# Fitting a nanobody to a DUF4440 protein

The starting design is a nanobody that rests against a DUF4440 domain-containing protein from Streptomycetaceae, mainly through its CDR3 loop.

Target sequence: MSALMERLTAWAAAERSGDAAALDGLLHQEFRGVGPFGFVLDREQWLRRFADGLHYSEFAFTSDFDIREVTGTAVVIGTQVQSGSYQGRPTDGSFRVTLILTGGPQWRLLGAHLSLRTPPAAPAAAS

Starting nanobody: QVQLVESGGGLVQAGGSLRLSCAASGRTDSILVMGWFRQAPGKEREFVAAIIWSDGSTYYADSVKGRFTISRDNAKNTVYLQMNSLKPEDTAVYYCAAITNPYAAFFGFSGFDYWGQGTQVTVSS

Predicted complex (target, then binder):
């Protein structure tokens, strides 16, 4: 497994488990996260999400389209599928995600950009 | 907090047009995103369109792109859905919805936390 793939795996695991301390070690100091409606979280806000009530019951990231690496920079496009809650509200969704990593071979996330995919059929009502 | 009231639904022939309105009241200064969802009988509720309140950026489901237009009137705290070239498969209850929490907005369609009671749109063939 390449150093880049190991870093992506560690990032997905930290997101899934809500491990802000692990995520802190994976983010570049200038990290920015952009949500599917264009709202921007800075590094501190991104790390604070789990303490603020974000909990994933499912989190999967697949690089089913593209990994491009150019001279210490990587751009990864994939699909993020998630289930969970934020302060009691469902956060279920599927997003196209671009990840930007820099400083290879030690790779840190410089950016994450989520975009809305074609709206999925809403999940079946829980009963 | 925030109350949403839809209006403008009705019966229309295929190929026709309707304009839905959604008036917001209460703590309207907290609104970050307004949007429309729809639910046909026996189907899951689905996203239709959204507008970012601060800059007017718009988002559409693929099934309605080019036919539906979301717009806003900030002075009236009202969002509109102009529905053109209507098809029988557009038949549904249309719900207005809002996001008022910046972190909830980060979850896309799941971030909508206020909902109207819905307005029926029926498109006959």
């Amino acid at each position: 497994m390449s150093a880049l793939m190991e870093r992506l795996t560690a990032w997905a695991a930290a997101e899934r488990s809500g491990d802000a301390a692990a995520l802190d070690g994976l983010l570049h100091q200038e990290f920015r996260g952009v949500g599917p409606f264009g709202f921007v979280l800075d590094r501190e806000q991104w790390l604070r999400r789990f303490a603020d009530g974000l909990h994933y019951s499912e989190f999967a990231f697949t690089s089913d389209f593209d990994i491009r690496e150019v001279t210490g920079t990587a751009v990864v496009i994939g699909t993020q599928v998630q289930s969970g809650s934020y302060q009691g509200r469902p956060t279920d969704g599927s997003f196209r995600v671009t990840l930007i990593l820099t400083g290879g071979p030690q790779w840190r996330l410089l950016g994450a950009h989520l975009s809305l995919r074609t709206p999925p059929a809403a999940p079946a009502a829980a009963s | 907090q925030v109350q949403l009231v839809e209006s403008g639904g009705g019966l229309v022939q295929a190929g026709g047009s309707l304009r839905l309105s959604c008036a917001a009241s209460g703590r309207t200064d907290s609104i970050l995103v307004m949007g429309w969802f729809r639910q046909a009988p026996g189907k899951e509720r689905e996203f239709v369109a959204a507008i970012i309140w601060s800059d007017g950026s718009t988002y559409y489901a693929d099934s309605v792109k080019g036919r539906f237009t979301i717009s806003r009137d900030n002075a009236k705290n009202t969002v509109y859905l102009q529905m053109n070239s209507l098809k029988p498969e557009d038949t549904a209850v249309y719900y207005c919805a809002a996001i008022t929490n910046p972190y909830a907005a980060f979850f896309g369609f799941s971030g909508f936390d206020y909902w109207g009671q819905g307005t029926q749109v029926t498109v006959s063939s």

All structures and binding effects here are computed predictions, with no experimental measurements behind them. Numbering runs sequentially along each chain, without an antibody scheme.

Side chains from all three binder CDRs gather around target F37 and F39. Binder F106 lies against the target strand G33 to G35, while binder Y103, F107, S110 and D113 meet the stretch from target Y86 to D92. Each step makes replacements in the incumbent, the best nanobody so far.

## CDR3 between target Y86 and L116

Binder G108 grazes target P36, F37, F95 and L116, and binder F109 rests on target F37, L116, P119 and P120. What do G108H and F109V do together?

The variant ranks worse than the start and is dropped. It has no reliable pose, so any explanation is tentative: histidine may crowd a space that suits glycine, while valine offers less surface than phenylalanine.

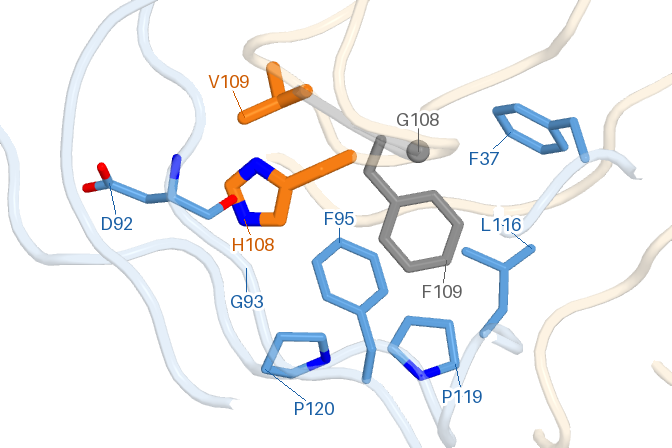
G108H and F109V overlaid on the earlier pose near target F37, L116 and P119, with old side chains gray, new ones orange and target residues blue. In every panel, a dashed line is a polar contact in that particular model; only those that persist from model to model count as bonds in the text.

Binder F107 contacts target L54, Y86 and T91, while binder S110 touches target T91 and hydrogen-bonds to the D92 backbone. How do F107H and S110I fare?

Predicted binding is weaker, and the start stays. The new contacts are uncertain, but isoleucine lacks serine's hydrogen-bonding hydroxyl, and histidine brings polarity to a largely nonpolar patch.

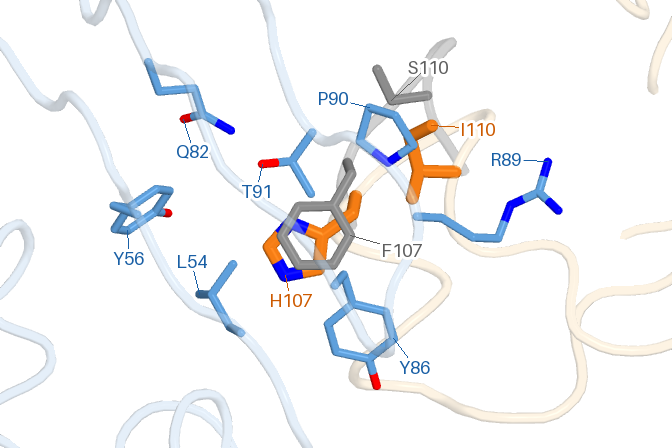
F107H and S110I beside target L54, Y86 and T91.

What if F107N and S110M replace the same ring and hydroxyl?

This pair also ranks worse and is discarded, again without a dependable pose. Losing the aromatic packing, the hydrogen bond or both could be responsible.

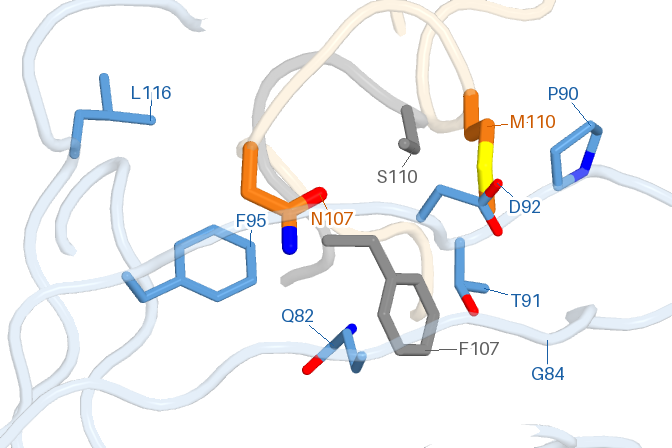
F107N and S110M overlaid on the earlier pose near target T91, D92 and F95.

Binder N101 brushes target Y86 and Q87, and binder F109 reaches from target F37 and L116 to P119 and P120. What follows from N101D with F109P?

The design ranks better and becomes the incumbent. Binder D101 has no stable partner, P109 keeps target F37 and L116, and framework F47 gains target F37. Proline may stiffen the loop usefully, though neither replacement is tested alone.

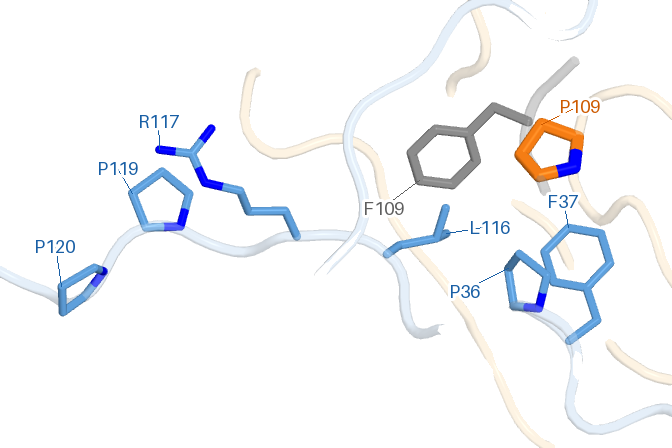
F109P beside target F37, L116 and P119.

## Around target F37 and F39

Binder I99 leans on target F37. How does I99S alone affect the design?

Predicted binding is far weaker, so I99 stays. Serine makes no lasting target contact, probably because it is too short and polar to cover the ring.

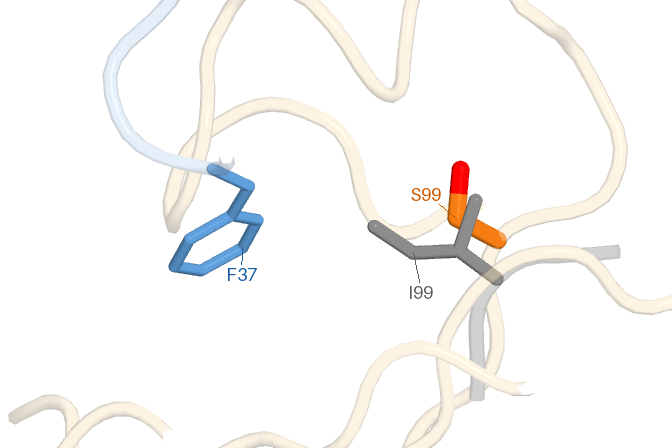
I99S next to target F37.

Binder Y59 lies against target F37 and L116, and binder G108 skims target P36 and F37. Where do Y59G and G108D leave the design?

It ranks far worse and is set aside, with no trustworthy pose. Stripping away an aromatic side chain and putting a charge beside nonpolar residues are both plausible causes.

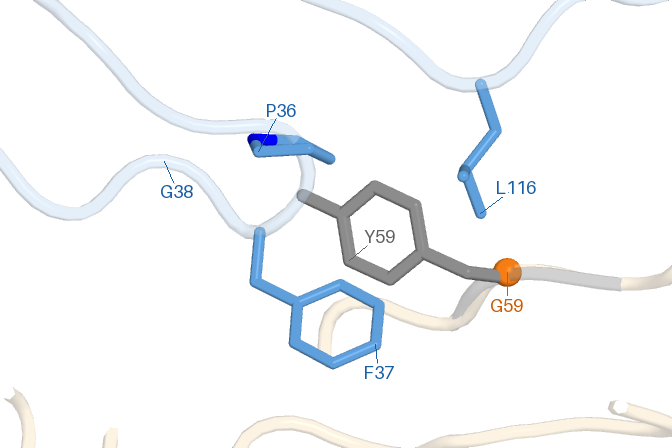
Y59G overlaid on the earlier pose near target F37 and L116.

Binder I52 touches target F37 and F39, while binder Y103 now meets target L41 and Q45. What comes of I52F with Y103L?

The incumbent holds, as predicted binding is much weaker. The variant cannot be placed reliably. Phenylalanine may be too bulky beside the two target rings, but leucine could share the blame.

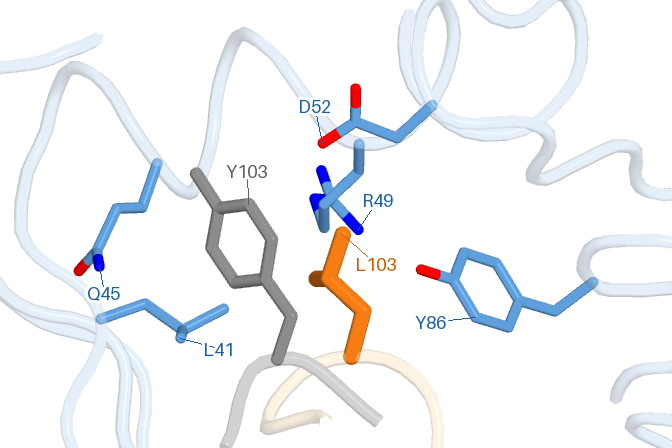
Y103L near target L41, Q45 and Y86.

## The face spanning target L41, Y86 and R89

Binder F107 sits against target R49, L54 and Y86, and binder P109 against target F37 and L116. What is the effect of F107Q with P109V?

The pair ranks worse and is not kept. Of those target partners, Q107 retains only Y86 and V109 only F37, and binder F47 loses target F37. Thinner nonpolar packing is the likely cost.

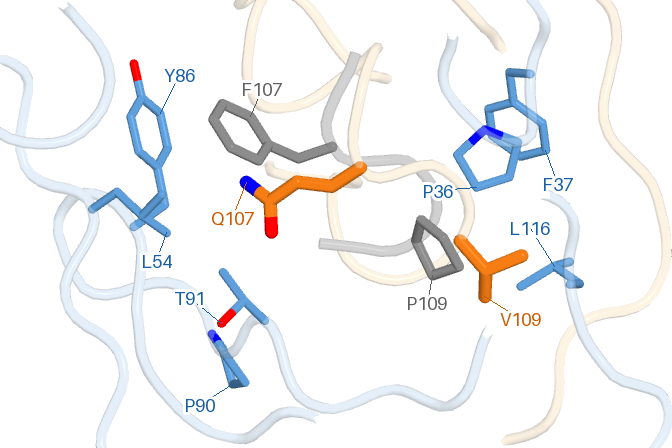
F107Q and P109V among target F37, L54, Y86 and L116.

Binder Y103 contacts target L41 and Q45, while binder A104 only just reaches target Y86 and R89. How do Y103F and A104L compare?

They rank about level with the incumbent, which stays. F103 adds target Y86, and L104 settles against target Y86 and R89. The contacts do not explain why this extra packing brings no gain.

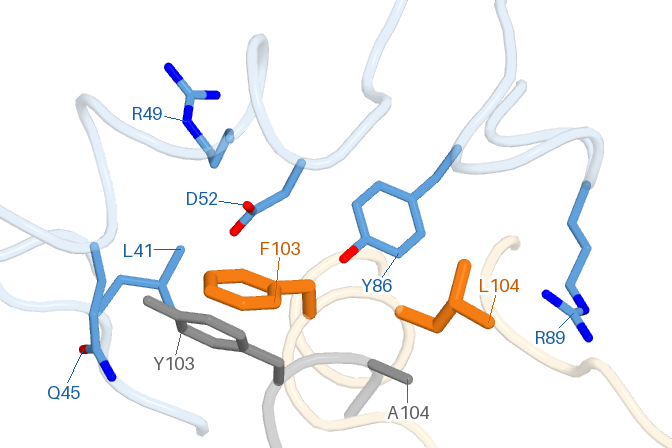
Y103F and A104L near target L41, Y86 and R89.

Starting from those same contacts, what do Y103P and A104S produce?

Predicted binding is stronger, and both replacements carry forward. P103 merely grazes target Y86, but S104 hydrogen-bonds to target R89. That bond may outweigh the lost packing, although a change in loop shape could also contribute.

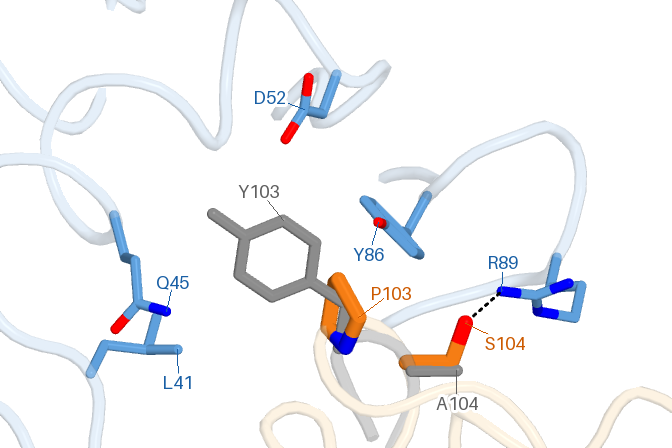
Y103P and A104S near target Q45, Y86 and R89.

Binder I52 covers target F37 and F39, whereas binder P102 has no regular target partner. What happens with I52V and P102I?

The result ranks better and takes over as incumbent. V52 keeps target F39, I102 reaches target F39 and L41, and binder D101 forms a salt bridge with target R89. Binder P103 and F106 also gain packing. These additions seem to outweigh losses at target F37, where binder F47 and P109 lose contact and Y59 loses a hydrogen bond.

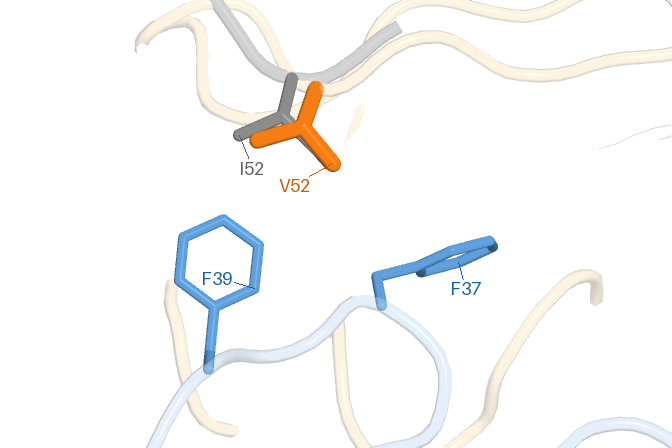
I52V beside target F37 and F39.

Binder F106 nestles among target G33 to G35, F39 to L41 and W46, while binder G108 lightly touches target P36, F37, F95 and L116. How does the design respond to F106Y with G108R?

It ranks far worse and is dropped, and no convincing pose emerges. A buried hydroxyl may find no partner, and arginine may not fit where glycine does.

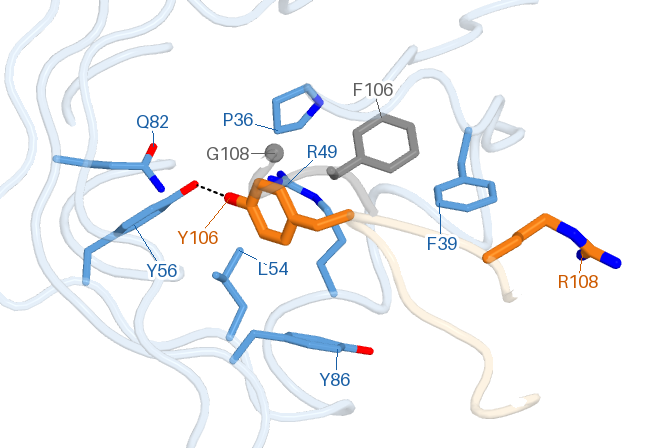
F106Y and G108R near target P36, F39, L54 and Y56.

Binder P103 now rests on target Y86. What does restoring tyrosine through P103Y do?

Predicted binding strengthens, giving a new incumbent. Y103 spans target L41, Q45, R49, D52 and Y86, and binder D101 trades its salt bridge to target R89 for a hydrogen bond to target Y86. The broad ring probably fills space that proline leaves open, which suggests the earlier Y103P and A104S pair advanced despite its proline.

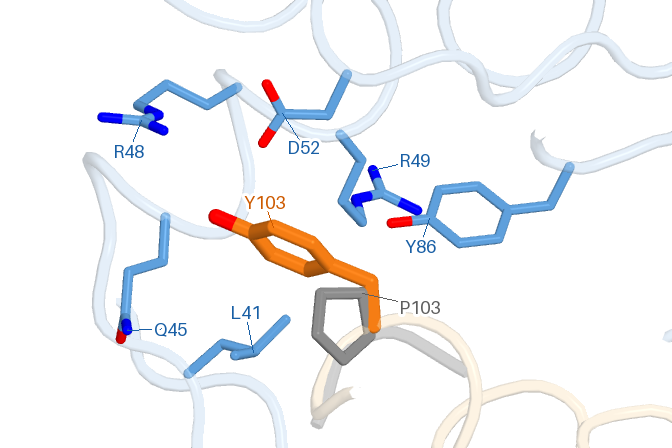
P103Y among target L41, Q45, R49, D52 and Y86.

## The edge by target D92 and L116

Binder A50 touches target F37, and binder P109 touches target L116. What results from A50L with P109G?

The variant ranks far worse, leaving the incumbent in place. L50 still meets target F37, but G109 only brushes target D92, P120 and A121. Although binder F47 gains target P120, binder Y103, F106 and S110 each lose some packing. A looser loop or a crowding leucine could be shifting CDR3.

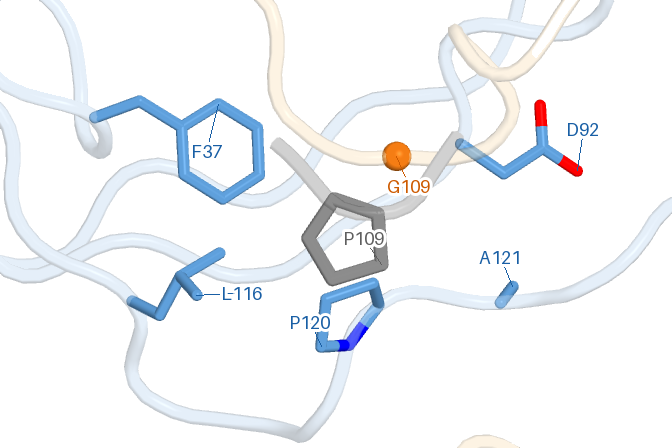
P109G near target D92, L116 and P120.

Binder S104 hydrogen-bonds to target R89, and binder S110 touches target T91 and bonds to the D92 backbone. How do S104D and S110F rank?

They rank far worse, so both serines stay. D104 gains a salt bridge to target R89, and F110 spreads over target T91 to G93, F95 and P120. However, the backbone hydrogen bond disappears, and binder I102 and F106 lose contacts along target F39 to L41. The new contacts may come at the price of unseating the loop.

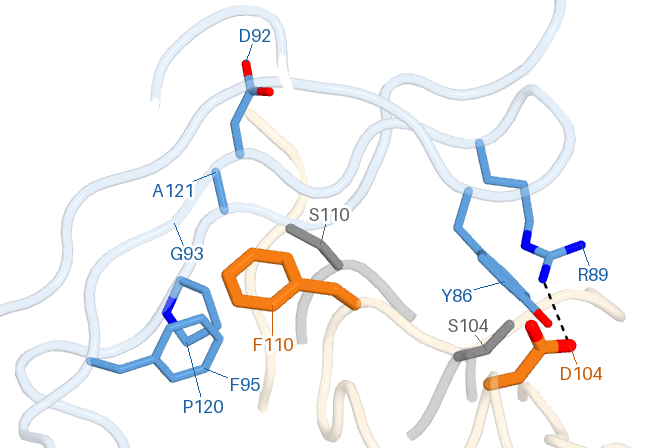
S104D and S110F near target R89, D92 and F95.

With binder P109 on target L116 and binder S110 on target T91 and D92, what do P109S and S110G bring?

Predicted binding is far weaker, and neither is retained. S109 meets target P120 instead, and G110 only skims target R89 and P90. The loop probably loses both rigidity and a polar anchor.

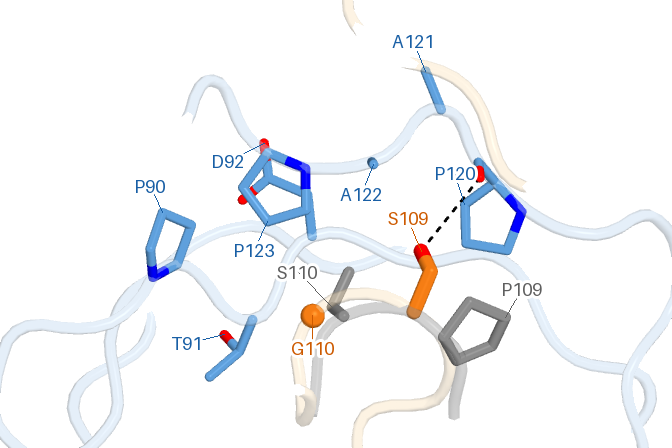
P109S and S110G near target T91, D92 and P120.

Binder F112 lies on target F37. What if F112Y accompanies P109S, which again replaces the proline beside target L116?

The design ranks worse, and the incumbent stands. S109 has no steady partner, and Y112 hardly reaches target F37. Binder Y103 gains a hydrogen bond to target D52, while binder F106 loses target V40. The lost nonpolar contact apparently matters more than the new bond.

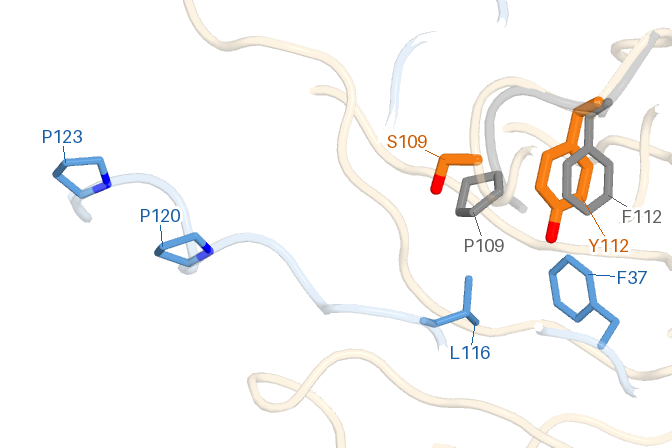
P109S and F112Y near target F37 and L116.

## The whole interface

The best design comes from the P103Y step and ranks far better than the start, with a confidently predicted interface. It carries I52V, N101D, P102I, A104S and F109P.

Final nanobody: QVQLVESGGGLVQAGGSLRLSCAASGRTDSILVMGWFRQAPGKEREFVAAIVWSDGSTYYADSVKGRFTISRDNAKNTVYLQMNSLKPEDTAVYYCAAITDIYSAFFGPSGFDYWGQGTQVTVSS

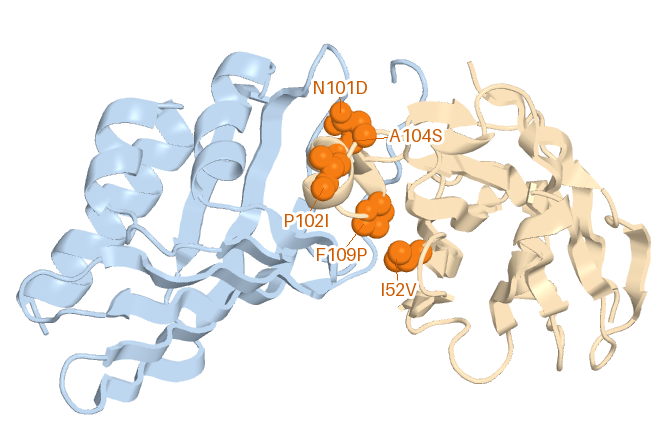
The final complex, with the target pale blue, the binder pale orange and side chains that differ from the start as orange spheres.

The predictions favor a nonpolar cover over target F37 and F39, supplied by binder V33, A50, V52, Y59, I99, I102 and F112, with the clearest evidence for I99. They also favor aromatic rings at binder 103, 106 and 107, across the surface that includes target L41, W46, L54 and Y86. At the polar edge, short binder side chains supply hydrogen bonds: D101 to target Y86, S104 to target R89 and S110 to the target D92 backbone. Glycine at binder 108 and proline at 109 appear to suit the turn beside target L116.

The predictions argue against a small polar residue at binder 99. Less certainly, since these replacements come in pairs, they disfavor added bulk at 50, 52 or 108, polar substitutes for the phenylalanines at 106, 107 and 112, and the loss of Y59, P109 or S110.